Scientist: The target is a SOCS box domain-containing protein from Aeromonas: MLPLIFATLLLINDPKPTMEAQDICEQFVRTRIEIASFDEISALPIPQKVGEWLVEGQVKGPEGPLLFACHLDHQAERWILLNFSLWAPQPIKEV

The starting binder is a nanobody: EVQLVESGGRLVRTGGSLRLSCAASGFTFSINVMGWFRQAPGKEREVVAAIHLHIDMTWHADFVKGRFTISRDNAKNTVYLQMNSLKPEDTAVYYCAAASSFYDLENAQYWGQGTQVTVSS

Here is the predicted structure of the unmutated complex.
């Protein structure tokens, strides 16, 4: 099921920029932690922001799983990192 | 349990301004995105704006055309919606929502009870 935030955008199923965005974001993650595998990663264009992409994912870190996100701009044949973050998920606290 | 509490909705005149607040409290796993939705009577709920809490990325629906701005307080679990140049068409119940992913916001697990905004002619 597609999220509503993307329901107002014409989706483009083009695997090349999707794979490029994922690869770029993974490289930034690898500059921060030593890892062997990514658990989940997705890359989609941001609705109504031409050329901008959000990559979100999860990776195994040395003290447990980590989450990451990259905000990318795809200009012509170049990718620009606009912002990047890597953080630990907070455990769910039971009442 | 995570609770989202909206506040700030009231009656304003056309052309007026209003700021909505959404305070998140309780225990949570990775809430990474918060957003504002609205629903007018007899209409489907629609996304207005969203913010990614970890990369400080914002998004606004085209129909608000720079009139609305989502923001957050870095020291608090609070997001805001600054609403300027209000029109009668903006009359709706405004809901705050929180999710772990930007792409999952429509199916967010946490929703506030809503705050009524009414824009008079």
């Amino acid at each position: 099921m597609l999220p509503l935030i993307f329901a107002t955008l014409l989706l483009i199923n083009d695997p090349k920029p999707t794979m490029e965005a994922q690869d770029i974001c993974e490289q930034f993650v690898r500059t921060r932690i030593e890892i062997a595998s990514f658990d989940e990663i997705s890359a989609l264009p941001i609705p109504q922001k031409v050329g901008e992409w959000l990559v979100e994912g999860q990776v195994k870190g040395p003290e447990g799983p980590l989450l990451f996100a990259c905000h990318l701009d795809h200009q012509a044949e170049r990718w620009i990192l606009l912002n990047f973050s890597l953080w630990a998920p907070q455990p769910i606290k039971e009442v | 349990e995570v609770q989202l509490v909206e506040s700030g909705g009231r009656l304003v005149r056309t052309g007026g301004s209003l700021r909505l607040s959404c305070a998140a409290s309780g225990f949570t796993f990775s809430i990474n995105v918060m957003g504002w939705f609205r629903q007018a009577p007899g209409k489907e709920r629609e996304v207005v704006a969203a913010i990614h809490l970890h990369i400080d990325m914002t998004w606004h629906a085209d129909f608000v055309k720079g009139r609305f701005t989502i923001s957050r307080d870095n020291a608090k679990n609070t997001v805001y919606l600054q609403m300027n140049s209000l029109k009668p068409e903006d009359t709706a119940v405004y809901y705050c929502a929180a999710a772990s992913s930007f792409y999952d916001l429509e199916n967010a697990q946490y929703w506030g009870q809503g705050t009524q905004v009414t824009v008079s002619s």

Where do they meet?

Colleague: Numbering each chain sequentially, without an antibody scheme, the binder's CDR2 lies against target strands bearing Leu54, Ala69, His71 and Asn83 to Trp87, and reaches the loop around Pro47. CDR3 meets target Leu44, Leu54 and Glu56. All structures here are predicted, and every binding outcome is computed from them rather than measured.

Scientist: Is it true that the first trial, H52R with D104L, binds more poorly than the start?

Colleague: Yes, predicted binding is far weaker. Binder His52 originally rests against target Trp87, while binder Asp104 has no stable contact. The variant cannot be placed reliably, so neither mutation can be singled out.

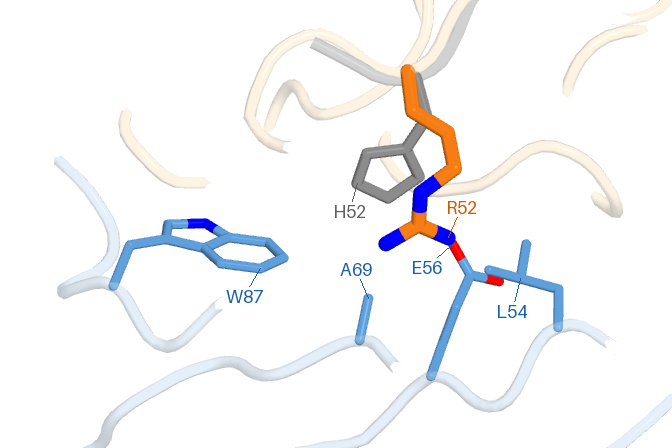
H52R laid onto the earlier pose, with the old side chain gray, the new one orange and target Leu54, Glu56, Ala69 and Trp87 blue. These views use one predicted model apiece and draw its polar contacts as dashes; only those that persist from model to model count as bonds in the text.

Scientist: Does I55H with N107I bind more tightly than the start?

Colleague: No, it is predicted to be much weaker. Binder Ile55 lies against target Ala69, Asn83, Phe84 and Ser85, whereas binder Asn107 only grazes target Met1. No dependable pose emerges. Losing isoleucine's packing is a plausible cause, though both residues change.

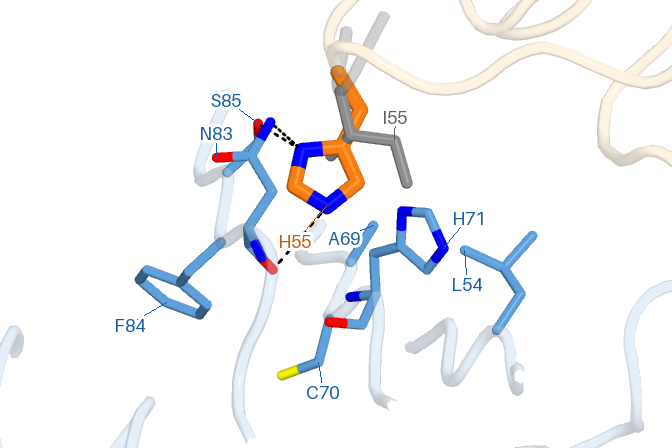
I55H beside target Ala69, Asn83, Phe84 and Ser85.

Scientist: Does binding survive M57L intact?

Colleague: Yes, and the prediction improves, making this the best design so far. Leucine touches the same target residues as methionine: Ile46, Leu54 and His71. The contacts don't explain the gain, though a less flexible hydrophobic side chain may fit more readily.

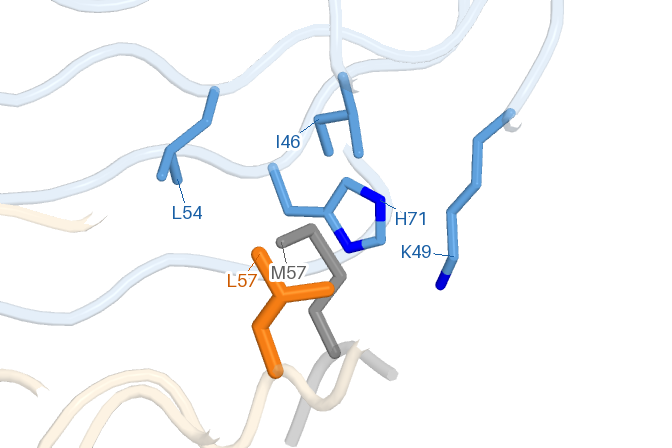
M57L beside target Ile46, Leu54 and His71.

Scientist: Is adding L105F with E106M worse for binding?

Colleague: No, the predictions are comparable, and neither mutation is kept. Binder position 105 has no lasting contact either way, and methionine loses Glu106's contact with target Phe6. Binder Ser101 and Tyr103 also lose contacts with target Glu56 and Leu54, respectively, at no evident cost.

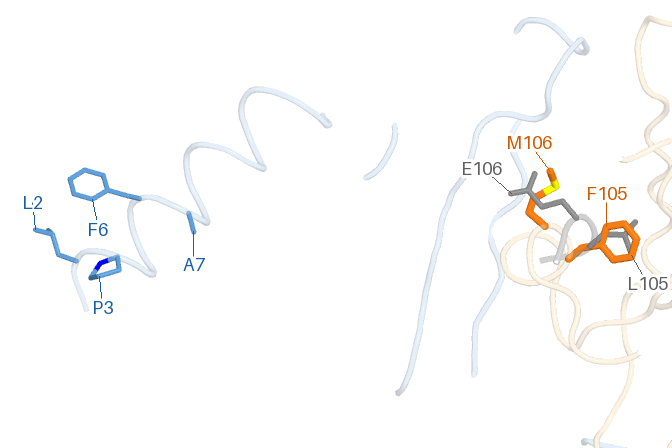
L105F and E106M with target Leu2, Pro3, Phe6 and Ala7.

Scientist: How would you categorise T28Y: enhancing, reducing or neutral?

Colleague: Neutral for predicted affinity, so it is dropped. Threonine skims target Gln90, Pro91 and Ile92, while tyrosine leans on target Lys93. Meanwhile, binder Ser101 loses its hydrogen bond to target Glu56.

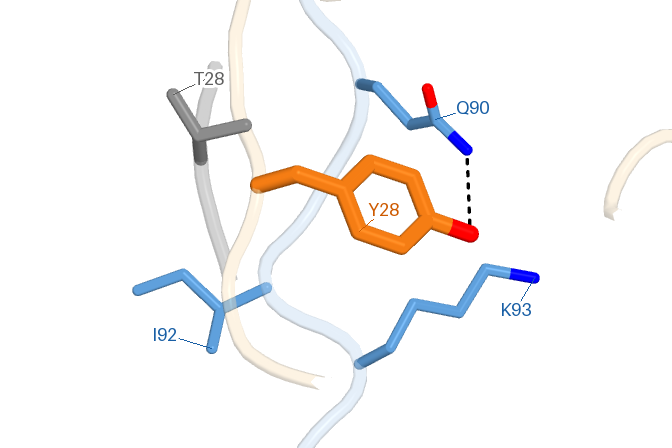
T28Y with target Gln90, Ile92 and Lys93.

Scientist: In your opinion, does W59R bind more poorly than the best design so far?

Colleague: Yes, modelled binding is weaker. Tryptophan hydrogen-bonds to the backbone of target Pro47, whereas arginine merely rests against that residue. Binder Asp62 also lets go of target Gln48, and binder Ser101 of target Glu56. Tryptophan may help seat the binder against this loop.

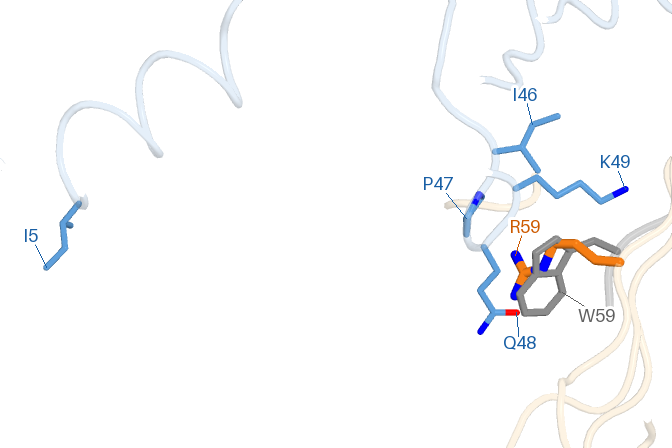
W59R beside target Ile46, Pro47 and Gln48.

Scientist: Does S101R bind more tightly?

Colleague: Yes, it is predicted to, and it joins M57L. Serine hydrogen-bonds to target Glu56. Arginine lies along Glu56, forms a salt bridge with target Glu40 and hydrogen-bonds to target Ser42. Its length and positive charge seem to suit this acidic patch.

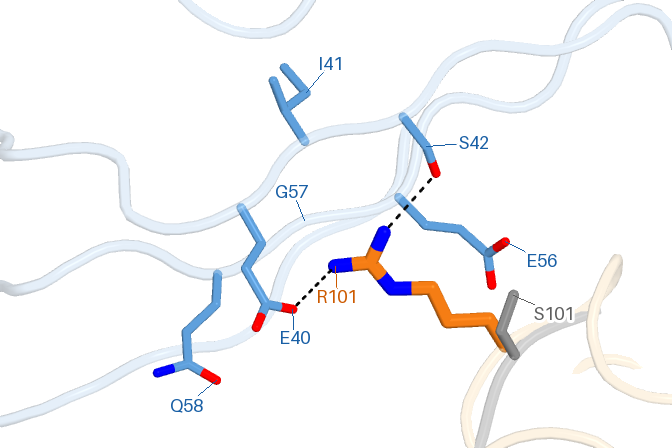
S101R with target Glu40, Ser42 and Glu56.

Scientist: Does binding hold up with D104R?

Colleague: Yes, it is intact in the prediction, but no better, so Asp104 stays. Neither side chain engages the target consistently. Binder Tyr103 gains contact with target Ser42, while losing target Leu54 and its hydrogen bonds to the Leu44 and Pro45 backbone.

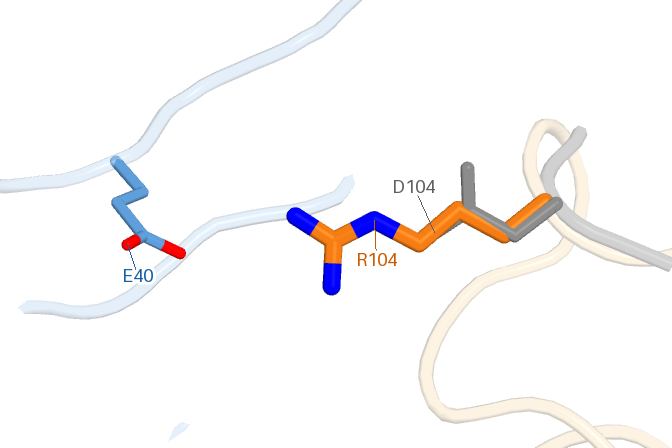
D104R with target Glu40.

Scientist: Is R101P worse at binding than the best design so far?

Colleague: Yes, computed binding is worse. Proline just brushes target Glu56, giving up arginine's links to Glu40 and Ser42, which probably explains the decline. Contacts also change elsewhere, with binder Asn32 switching from target Trp87 to Glu56.

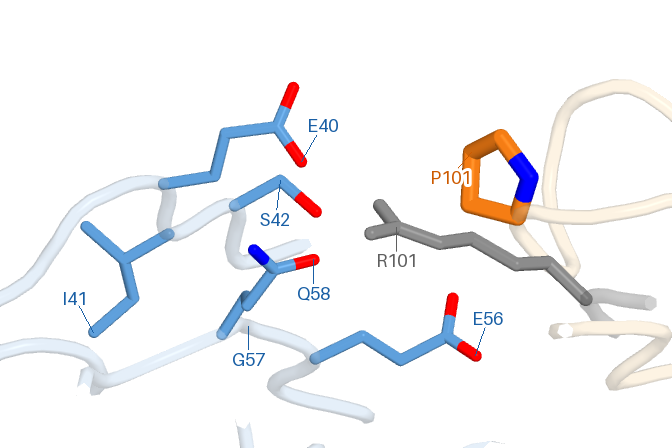
R101P with target Glu40, Ser42 and Glu56.

Scientist: Does I55N enhance affinity, reduce it or leave it alone?

Colleague: It reduces predicted affinity. Isoleucine covers target Ala69 to His71 and Asn83 to Ser85. Asparagine hydrogen-bonds to Asn83 and the Ala69 backbone but loses Cys70, His71 and Phe84. Polar bonds apparently cannot replace hydrophobic packing here.

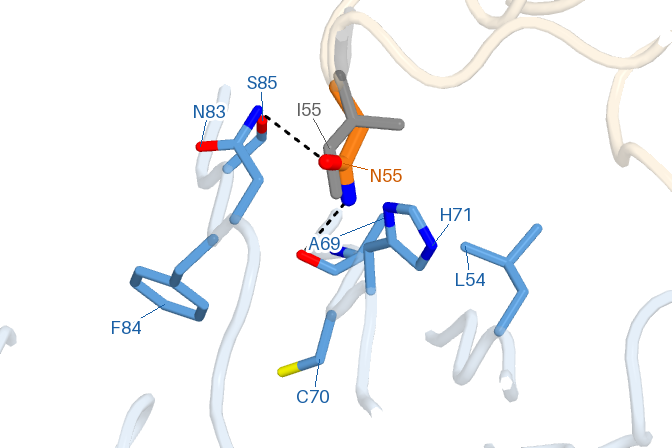
I55N beside target Ala69, Cys70, His71, Asn83 and Phe84.

Scientist: Would it be true to say Y103L binds more poorly?

Colleague: No, expected binding is comparable, and tyrosine stays. It touches target Leu44 and Leu54 and hydrogen-bonds to the Leu44 and Pro45 backbone, whereas leucine only grazes Ser42, Leu44 and Glu56. Binder Arg101 also loses its salt bridge, so that bridge alone may not explain arginine's advantage.

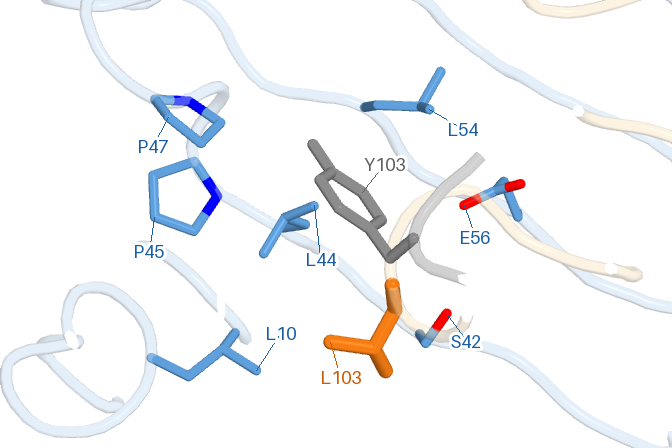
Y103L with target Ser42, Leu44, Pro45 and Leu54.

Scientist: Does I55Y with F102R tighten binding?

Colleague: No, predicted binding is far weaker. Tyrosine touches target Leu54 and Ala69 but abandons isoleucine's other partners, and binder His54 and Tyr103 lose hydrogen bonds. Arginine preserves phenylalanine's contacts with target Leu54 and Glu56. That points toward tyrosine's bulk, though the trial doesn't isolate it.

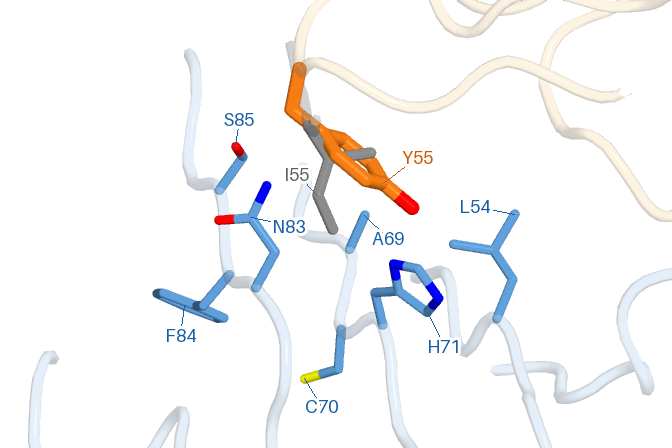
I55Y beside target Leu54, Ala69, Asn83 and Phe84.

Scientist: Does binding come through D56N intact?

Colleague: Yes, the prediction is essentially unchanged, and the mutation is left out. Aspartate brushes target Asn83, and asparagine is similarly peripheral to Asn83 and His71. A new contact between binder Ser25 and target Glu94 brings no evident benefit.

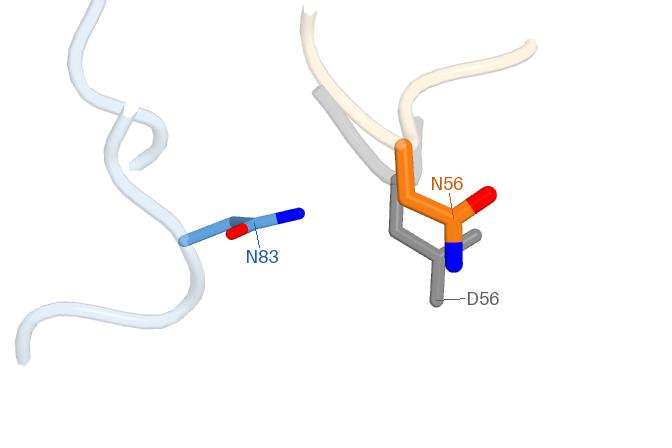
D56N with target Asn83.

Scientist: Is D56P with F102G worse at binding?

Colleague: No, it is predicted to be better, and both mutations are carried forward. Proline settles against target Asn83, which aspartate hardly reaches. Glycine loses phenylalanine's contact with target Leu54 but keeps the backbone hydrogen bond to target Glu56. Binder His52 and Trp59 now reach Leu54, and binder Tyr103 meets target Ser42, although binder Ile55 loses some packing. Proline may stiffen CDR2 while glycine makes room, but their contributions cannot be separated.

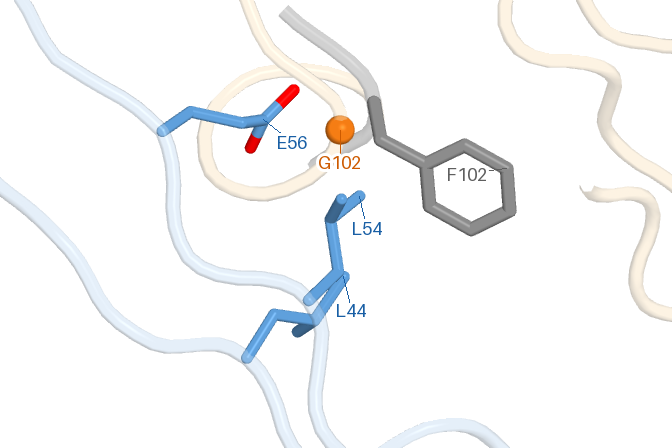
F102G with target Leu44, Leu54 and Glu56.

Scientist: Which category fits H54W: enhancing, reducing or neutral?

Colleague: Neutral for computed affinity, so histidine stays. Both residues contact target Trp87 and bond through their backbone to target Ser85. Tryptophan also reaches target Gln90, with no apparent reward.

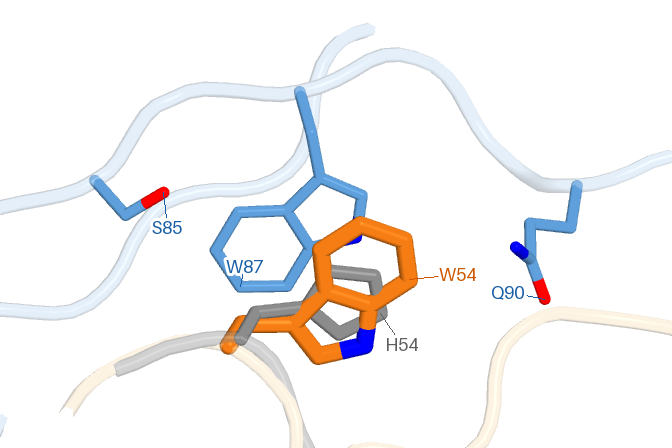
H54W beside target Ser85, Trp87 and Gln90.

Scientist: Do you think L57H binds more poorly than the best design so far?

Colleague: Yes, far more poorly in the prediction. Histidine keeps target Ile46 and His71 but loses Leu54, and binder Asn32 and His52 lose contacts with target Trp87. A polar ring seems ill suited to this largely hydrophobic spot.

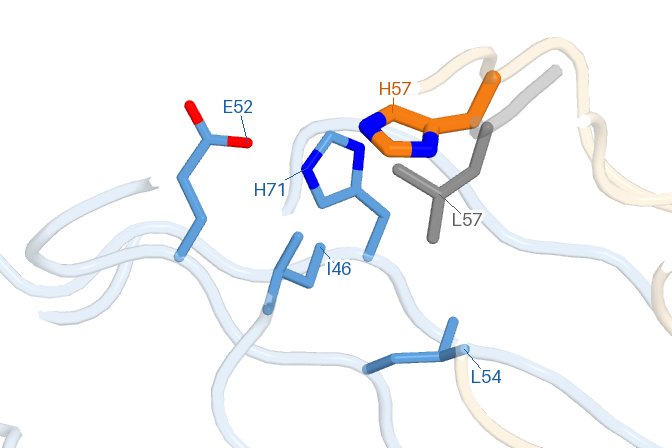
L57H beside target Ile46, Leu54 and His71.

Scientist: Does H52F bind more tightly?

Colleague: No, modelled binding is much weaker. Histidine touches both target Leu54 and Trp87, but phenylalanine keeps only Leu54. The pose shifts, and binder Ile55 moves off target Phe84 and Ser85. The smaller, polar ring may be needed for this fit.

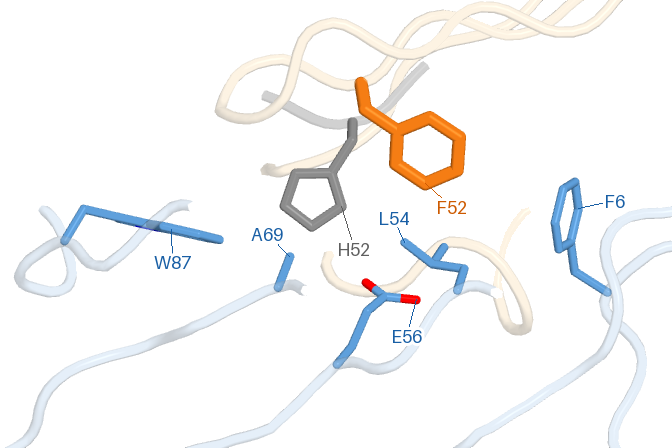
H52F with target Leu54, Glu56 and Trp87.

Scientist: Does binding survive H54D with Y103A intact?

Colleague: No, it is predicted to weaken. Aspartate still touches target Trp87 but loses the backbone bond to Ser85. Alanine gives up tyrosine's packing against target Ser42 and its backbone bond to Glu56. Binder His52 also loses target Trp87, and binder Arg101 its bond to Ser42. Either mutation could be responsible.

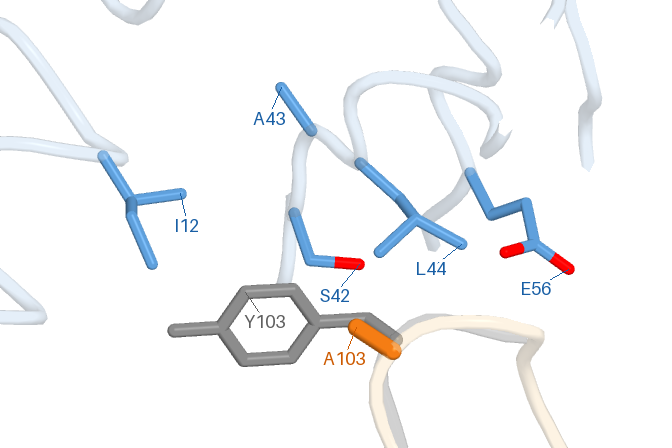
Y103A with target Ser42, Leu44 and Glu56.

Scientist: Is L57Y worse than the best design so far?

Colleague: Yes, predicted binding is far worse. Like histidine, tyrosine retains target Ile46 and His71 but loses Leu54, as does binder Trp59 here. Methionine and leucine both reach Leu54, suggesting that aliphatic chains fit where rings do not.

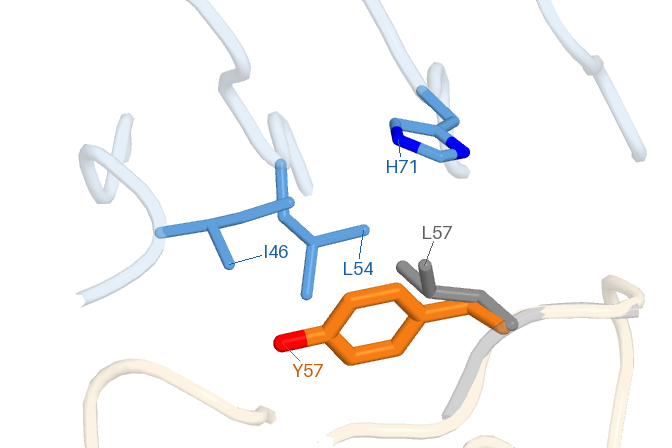
L57Y beside target Ile46, Leu54 and His71.

Scientist: Which design is best overall?

Colleague: The one carrying D56P, M57L, S101R and F102G, which has a confidently modelled interface and is predicted to bind far better than the start: EVQLVESGGRLVRTGGSLRLSCAASGFTFSINVMGWFRQAPGKEREVVAAIHLHIPLTWHADFVKGRFTISRDNAKNTVYLQMNSLKPEDTAVYYCAAASRGYDLENAQYWGQGTQVTVSS

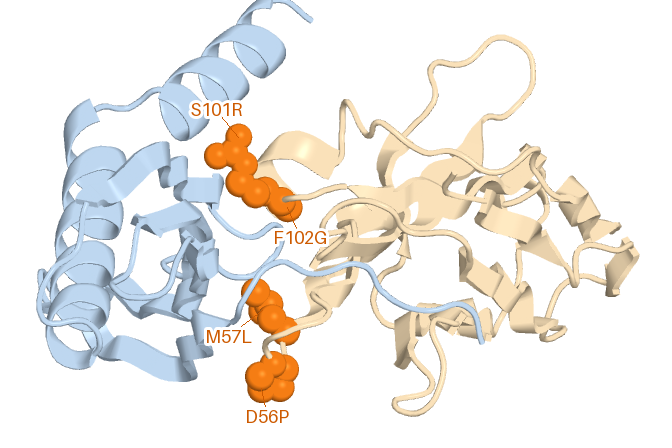
The final complex, with the target pale blue, the binder pale orange and side chains that differ from the start as orange spheres.

Scientist: So what does this target want from a binder?

Colleague: The predictions favor a closely fitted CDR2: histidine at 52 against target Leu54 and Trp87, isoleucine at 55 against target Ala69 and Phe84, leucine at 57 against target Ile46, Leu54 and His71, and tryptophan at 59 by target Pro47. In CDR3, they favor a long, positive arginine at 101 facing target Glu40, Ser42 and Glu56. Binder Pro56 and Gly102 are favored as a pair, and the binder's backbone supplies hydrogen bonds to target Ser85 and Glu56.

The mutations tried at binder positions 28 and 104 to 106 bring no predicted gain. The predictions argue against rings at 57, phenylalanine at 52, asparagine at 55, arginine at 59 and proline at 101. Rings at 55 and arginine at 52 also look unfavorable, though that evidence comes only from paired mutations.